# Shaping a minibinder against a MarR family regulator

Let's begin with a phenylalanine. It sits on a helix of our target, a DNA-binding MarR family transcriptional regulator from Alphaproteobacteria, at the heart of a hydrophobic patch bordered by charged residues.

Here is the target: MSQQHPPSLGFLLIDAARLIRRRFEQESRDLSMTSAQLQLVARLAKNEGIGQAALAALLELEPMTVSRHVDRMVAAGLVERRQDPNDRRARQLFTTDRCRALIEPMRARAAAVFEDAQKGMSAAERRNLISALETLIANLSTIEAGESVRGAVREPSEVTP

And here is our starting minibinder, 72 residues long: GAAELAAALEAAADLLLSPGGESRFTRAQFEAADYLEEHEDEEDDEEERRAKERLTQVLKTSFFMRLVYLDQ

Structure prediction before any mutation:
Amino acid sequence: MSQQHPPSLGFLLIDAARLIRRRFEQESRDLSMTSAQLQLVARLAKNEGIGQAALAALLELEPMTVSRHVDRMVAAGLVERRQDPNDRRARQLFTTDRCRALIEPMRARAAAVFEDAQKGMSAAERRNLISALETLIANLSTIEAGESVRGAVREPSEVTP
Amino acid sequence: GAAELAAALEAAADLLLSPGGESRFTRAQFEAADYLEEHEDEEDDEEERRAKERLTQVLKTSFFMRLVYLDQ
Repeated sequence: MSQQHPPSLGFLLIDAARLIRRRFEQESRDLSMTSAQLQLVARLAKNEGIGQAALAALLELEPMTVSRHVDRMVAAGLVERRQDPNDRRARQLFTTDRCRALIEPMRARAAAVFEDAQKGMSAAERRNLISALETLIANLSTIEAGESVRGAVREPSEVTP
Repeated sequence: GAAELAAALEAAADLLLSPGGESRFTRAQFEAADYLEEHEDEEDDEEERRAKERLTQVLKTSFFMRLVYLDQ
């Protein structure tokens, strides 16, 4: 009765991923914005001033798809287009104050999930966890890359967060 | 339909760190959002209504994943 069997690595990873996703579901339940524009605005907020063509390339989306959504966001007052003074063909994209006021509370709630999850860990413990997970993922990805070379163009399908 | 899009978005979320994973995730998010906007005012049977509700929740959850993933 003195022996304890700690959970295996695999069960720990599966449970951690499940609990994090459950927490995101709980935190997002009252979110009223589900438009495609929201996804693009979140990305633009990290890349203020980016050209529209560069944004489309970054997202690996069709230029016309990005153009359509940017048009809608400009009309909604979430994004501004400005002409690049150094390149008349280039248009730079910026989020507006209204956009940031809508996004920032959501960003704070999302960040809090991981602060909650890591409560009680030192800074060193948090860095070590990330490093260990990166090593684990790299090892598993190397195996999968070998399978990809043999099997051609297969996407990884068995990685669980 | 909505059920297929929800499954695709969940699968894309599982593959975020794979090569091309972020762009596939982003594409799946846009497809889900566009579908919901295009089909907002349709008369749905119970099965489609439930599928749209699930897709809506999966999309919301994916947005929080995006904020965390892209803010790292």

The binder's third helix covers that phenylalanine, Phe24, while its second helix lies across the target's Gln39 and Leu61. Every structure and every change in binding here is computed rather than measured. We compare each mutant with the baseline, the best design so far, and carry its edits forward only if it does better.

## 1. D44L

The predicted outcome for D44L, set against the baseline, is a loss. Neither aspartate nor leucine makes a lasting target contact from this binder loop. Elsewhere, binder Gln29 lets go of target Gln39, but nothing local explains the result.

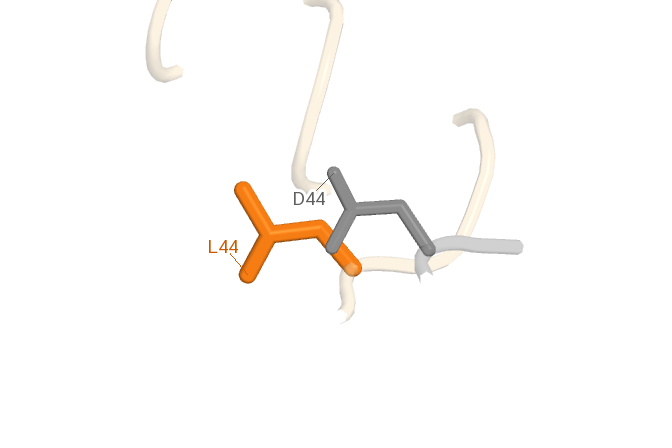
D44L, with the old side chain gray and the new one orange; target residues, blue in close-ups, are too distant to appear here. Only one of the repeated predictions is pictured each time, with dashes for its possible hydrogen bonds; the text counts only contacts that most of the models share.

## 2. L67M+L70A

The L67M+L70A mutant is predicted to engage the target less strongly than the baseline. On the third helix, Met67 reaches target Ile103 but gives up Met106 and Ala110, while Ala70 loses leucine's contact with target Arg43. Either loss of packing could be responsible.

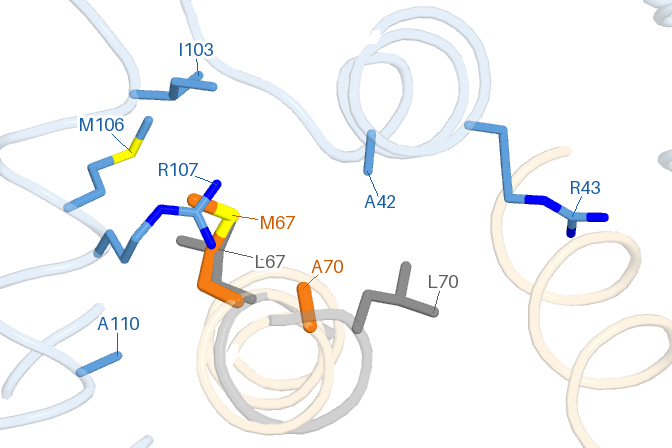
L67M+L70A beside target Arg43, Ile103, Met106, Arg107 and Ala110.

## 3. A33V+F64R

With A33V+F64R in place, modelled binding is far worse. In the baseline, binder Ala33 rests on target Ser35 and Ala36, and binder Phe64 nestles among target Phe24, Leu31 and Ala110. The mutant cannot be placed reliably. A charge in that greasy pocket is a plausible cause, though valine may contribute.

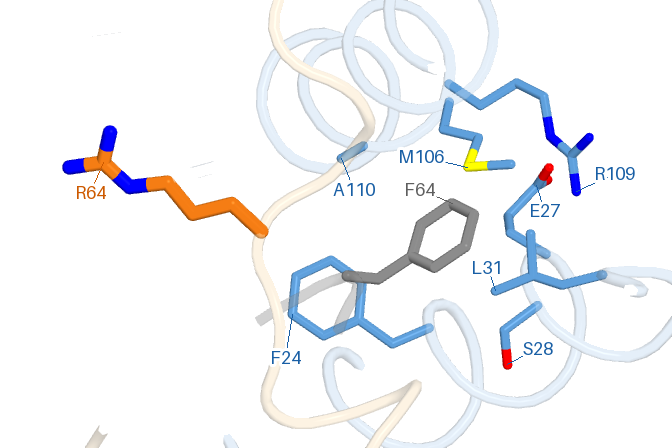
F64R, overlaid on the earlier design's pose, among target Phe24, Leu31, Arg109 and Ala110.

## 4. T26V

T26V is expected to bind about as strongly as the baseline. On the second helix, threonine and the similarly sized valine both just graze target Leu59 and Leu61, so the hydroxyl seems to matter little.

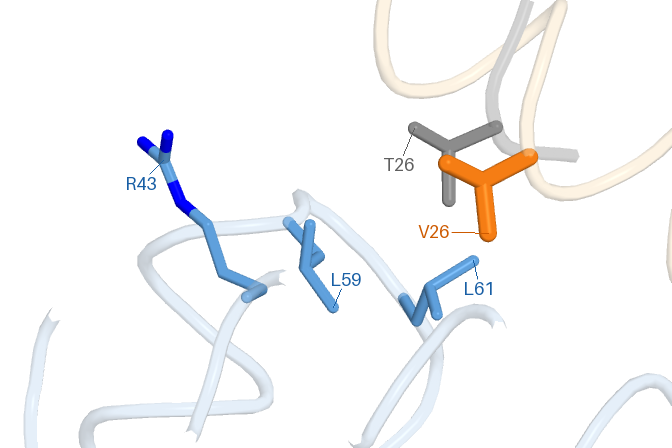
T26V near target Arg43, Leu59 and Leu61.

## 5. T56S

For T56S, the computed outcome is a loss. Threonine, on the third helix, brushes target Thr34, whereas serine holds no contact. Binder Leu70 also slips off target Arg43, but other contacts form, leaving the cause unclear.

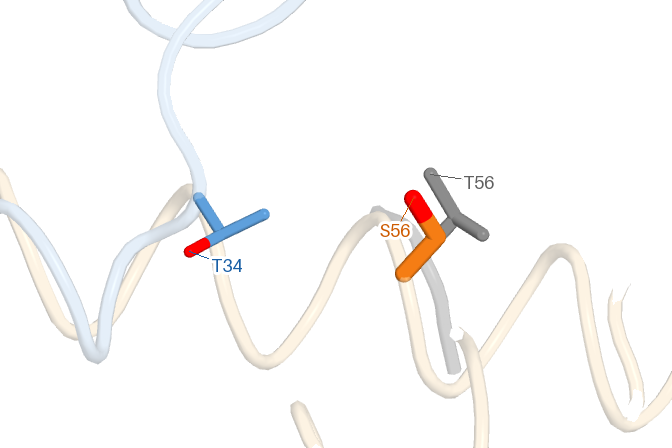
T56S with target Thr34.

## 6. T26V+Q29Y+R66Y

The T26V+Q29Y+R66Y mutant is predicted to engage the target more strongly, and becomes our baseline. Binder Val26 now rests against target Leu61, and Tyr29 keeps glutamine's packing with target Gln39, though not its hydrogen bond. Binder Arg66, uncomfortably near the like charge of target Arg43, gives way to a tyrosine touching target Ala42.

Relieving that repulsion may help. Since T26V alone is neutral, the tyrosines are probably involved, but we cannot separate them.

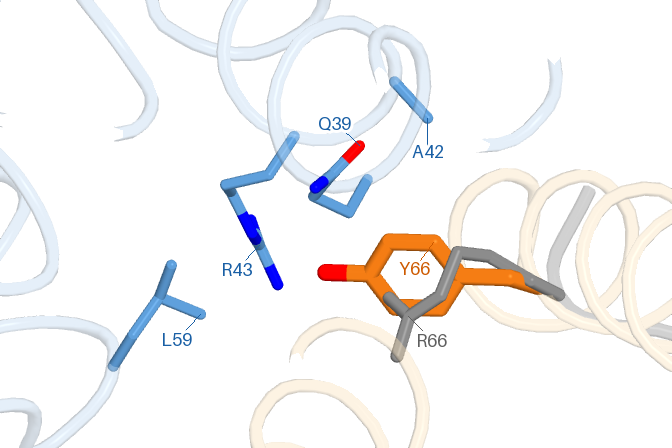
R66Y near target Gln39, Ala42, Arg43 and Leu59.

## 7. D34S

With D34S in place, the modelled binding matches the baseline's. This second-helix aspartate forms salt bridges with target Arg68 and Arg72, and serine abandons them. Perhaps water competes well enough that they add little.

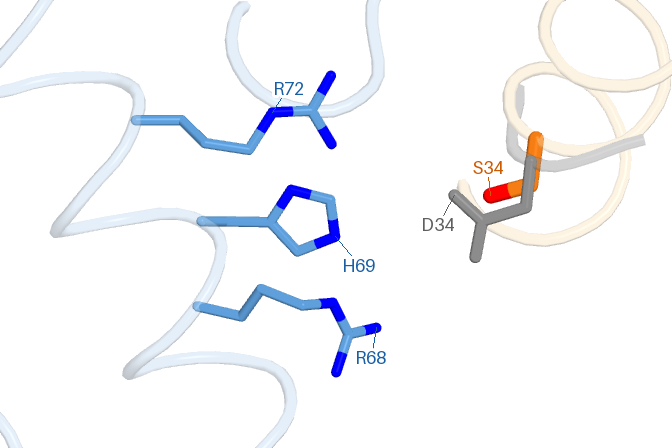
D34S with target Arg68, His69 and Arg72.

## 8. S23A+T56S

It seems from the prediction that S23A+T56S binds more strongly, so both edits carry forward. On the second helix, residue 23 trades a hydrogen bond to the backbone of target Leu59 for packing against Glu60. Binder Ser56 skims target Thr34, whose backbone gains a hydrogen bond from binder Tyr29.

Alanine favors helices, which may help. Remember that T56S alone loses, though on a different baseline, so the credit remains uncertain.

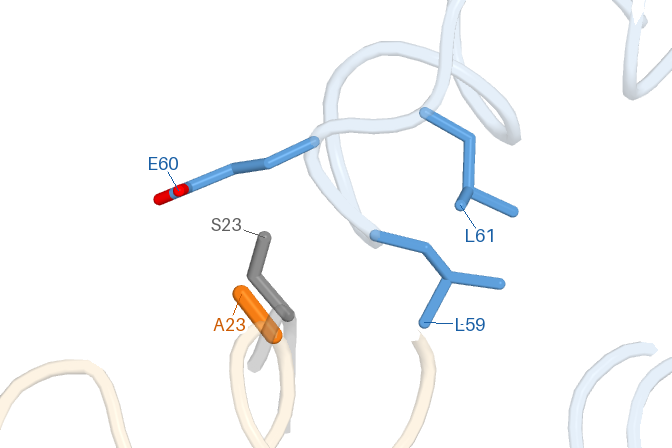
S23A beside target Leu59, Glu60 and Leu61.

## 9. E22L+D34H

Against the baseline, E22L+D34H comes out as a predicted loss. Leucine cannot keep the salt bridge from second-helix Glu22 to target Arg43, and His34 drops aspartate's faint contacts with target Ala36 and His69. The broken bridge is the likelier cause, though it isn't tested alone.

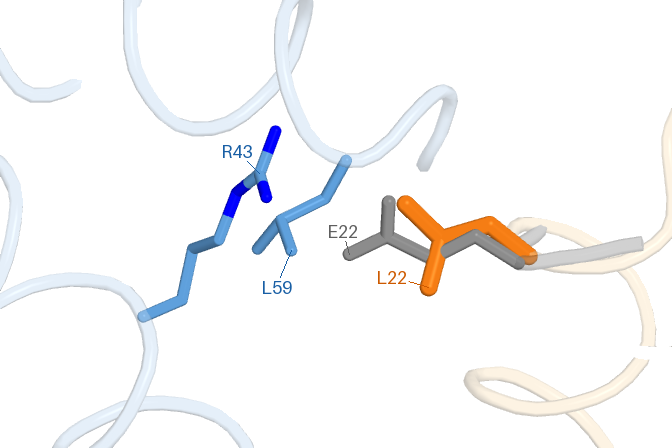
E22L with target Arg43 and Leu59.

## 10. Y29F+F30Y+T61V

The Y29F+F30Y+T61V mutant engages the target less strongly in the model. Phe29 lacks the hydrogen bond to target Thr34, Tyr30 loses touch with target Ala36 and Leu61, and third-helix Val61 stays on target Phe24 but loses a hydrogen bond to Ser28. Any of these could matter.

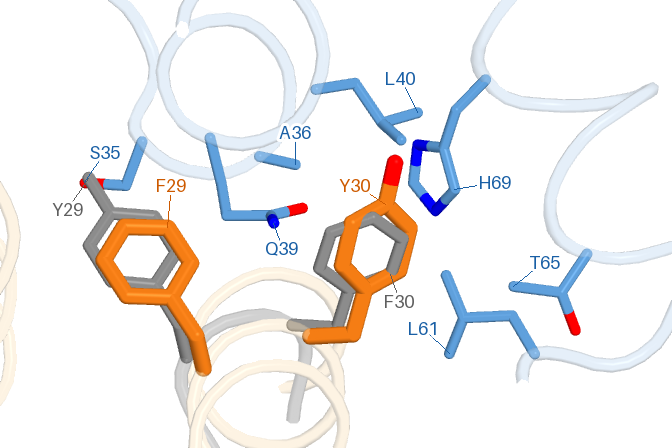
Y29F+F30Y among target Ser35, Ala36, Gln39, Leu40, Leu61 and His69.

## 11. F30H

With F30H in place, predicted binding is far better, and we have a new baseline. Histidine keeps phenylalanine's packing with target Ala36, Leu40 and Leu61, leaves Thr65 and His69, and forms a hydrogen bond to Gln39. This partly polar pocket apparently suits a compact ring that can both pack and hydrogen-bond.

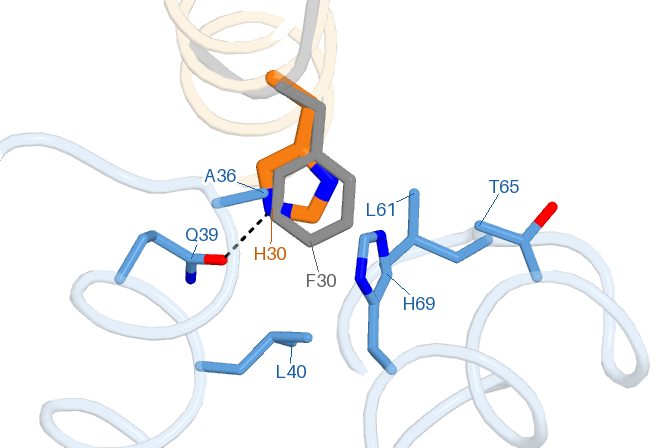
F30H among target Ala36, Gln39, Leu40, Leu61, Thr65 and His69.

## 12. A33E

A33E is expected to bind less strongly than the baseline. Alanine sits against target Ser35, whereas glutamate only grazes Gln37 and Leu38. Binder Tyr29 and Leu59 also lose target Thr34, suggesting that a long, charged side chain disturbs a close fit.

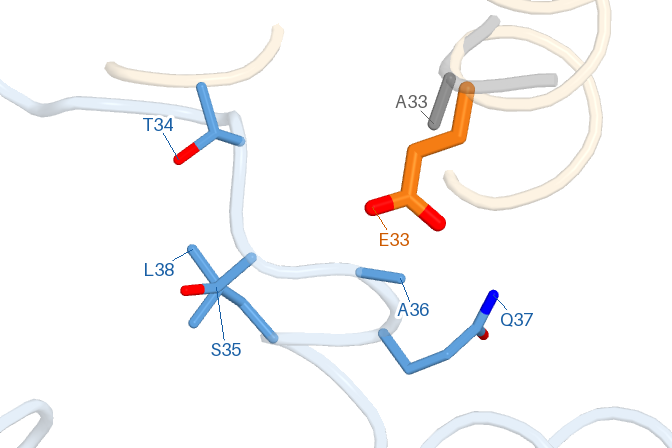
A33E near target Thr34, Ser35, Gln37 and Leu38.

## 13. L70A

The computed outcome for L70A is a large loss. Leucine lies against target Ala42, Arg43 and Lys46, while alanine scarcely reaches Lys46. Arginine and lysine have long hydrocarbon stems, and covering them is probably what leucine contributes.

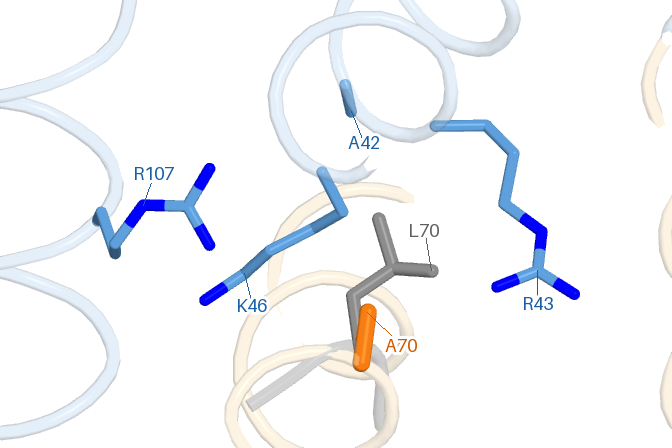
L70A with target Ala42, Arg43, Lys46 and Arg107.

## 14. D14E+S56P

The D14E+S56P mutant is predicted to engage the target about as strongly as the baseline. On the first helix, glutamate preserves the salt bridge to target Arg21. Proline, like serine, merely brushes target Thr34, and although it often disrupts helices, the pair shows no net cost.

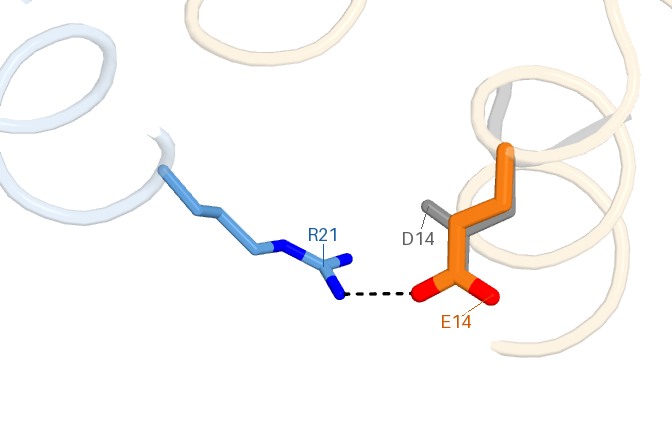
D14E with target Arg21.

## 15. E22H+V26L+L59P

With E22H+V26L+L59P in place, modelled binding is far worse. In the baseline, binder Glu22 pairs with target Arg43, binder Val26 meets target Gln39, Leu59 and Leu61, and the binder's own Leu59 touches target Thr34. The mutant has no trustworthy placement, so we can only suspect a lost salt bridge, crowding, or a proline-distorted third helix.

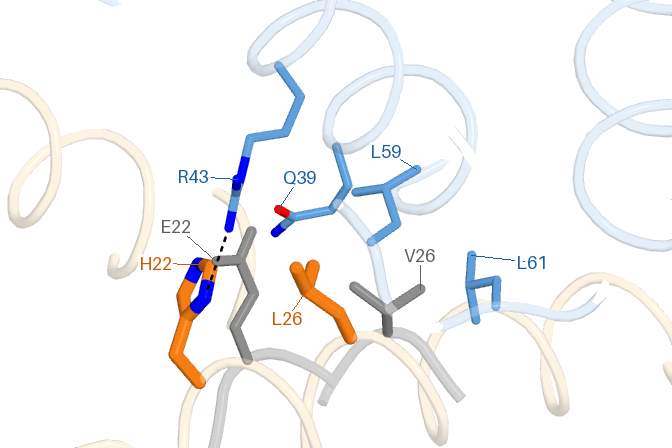
E22H+V26L with target Gln39, Arg43, Leu59 and Leu61.

## 16. D71W

It seems from the prediction that D71W binds about as strongly as the baseline. At the third helix's end, tryptophan replaces salt bridges to target Lys46 and Arg107 with packing against those residues and Ala45. The exchange appears roughly even.

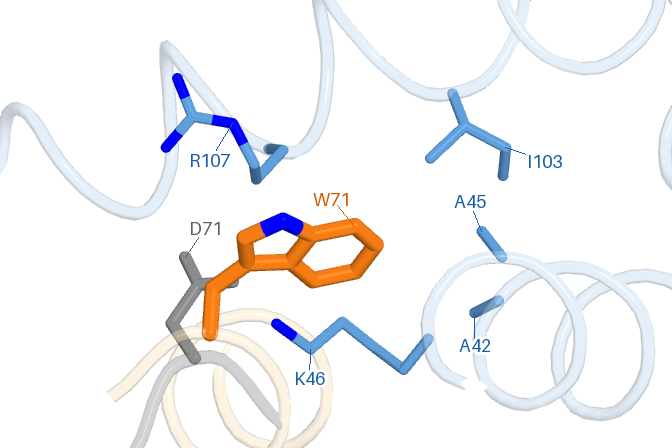
D71W beside target Ala45, Lys46 and Arg107.

## 17. F63W+F64Y+Y66F

For F63W+F64Y+Y66F, the predicted outcome is a large loss. Along the third helix, Trp63 adds contacts with target Leu31 and Gln39. Tyr64 leaves target Leu31 and hydrogen-bonds to the backbone of Glu27, while Phe66 loses tyrosine's hydrogen bond to target Gln39. The bigger rings may unseat the helix, or the missing hydroxyl may matter.

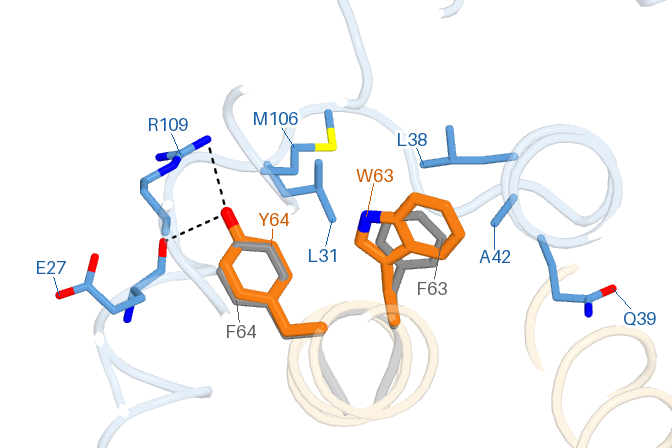
F63W+F64Y among target Glu27, Leu31, Leu38, Gln39 and Met106.

## 18. E22Y+E37S+L70V

The E22Y+E37S+L70V mutant is computed to engage the target far less strongly. Replacing the second-helix glutamates removes their salt bridges to target Arg43 and Arg72, and Val70 keeps target Arg43 but misses Ala42 and Lys46. That echoes L70A, though the lost charges may share the blame.

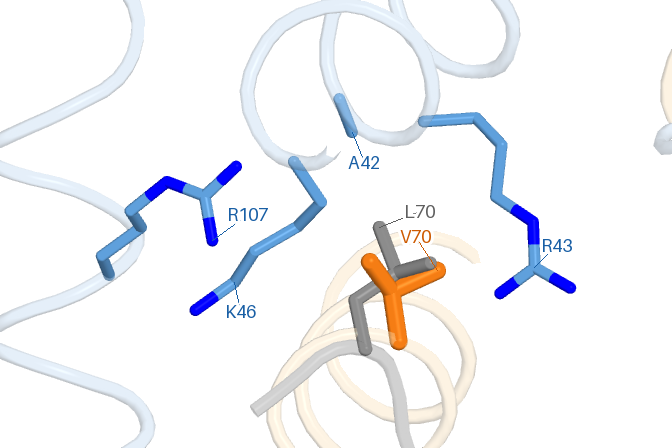
L70V with target Ala42, Arg43, Lys46 and Arg107.

## What this target wants

Our best design is mutant 11, carrying S23A+T26V+Q29Y+F30H+T56S+R66Y. It is predicted to bind far better than the start, with a confidently modelled interface.

Here is its sequence: GAAELAAALEAAADLLLSPGGEARFVRAYHEAADYLEEHEDEEDDEEERRAKERLSQVLKTSFFMYLVYLDQ

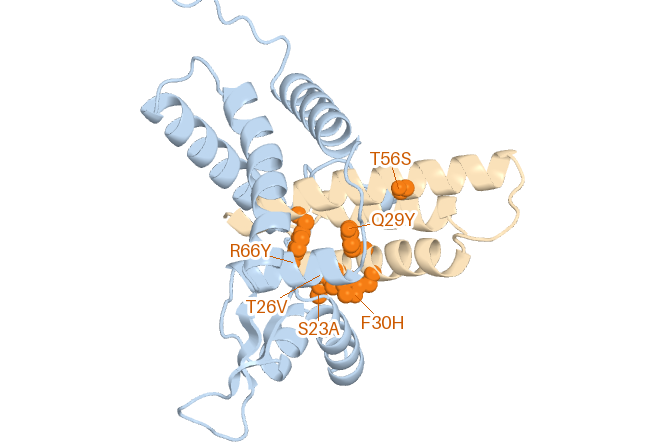
The final complex, with the target pale blue, the binder pale orange and side chains that differ from the start as orange spheres.

On the binder's second helix, the predictions most clearly favor histidine at 30, packing in a pocket while hydrogen-bonding to target Gln39. They prefer alanine to glutamate at 33. Ala23, Val26 and Tyr29 belong to improving combinations, and every mutant replacing Glu22 loses, though always alongside other edits.

On the third helix, they favor a full-sized leucine at 70. Binder Phe63, Phe64, Leu67 and Val68 cover the hydrophobic surface around target Phe24, Met106 and Ala110, and a neutral tyrosine at 66 seems a better neighbor for target Arg43 than arginine. The salt bridges from binder positions 34 and 71 look negotiable.

Finally, the predictions argue against trimming Leu70 or putting leucine at loop position 44. More tentatively, since those edits come in groups, they discourage charge at 64, bigger rings at 63 and 64, and proline at binder position 59. What they favor is snug hydrophobic packing, with polar groups placed where the target offers a partner.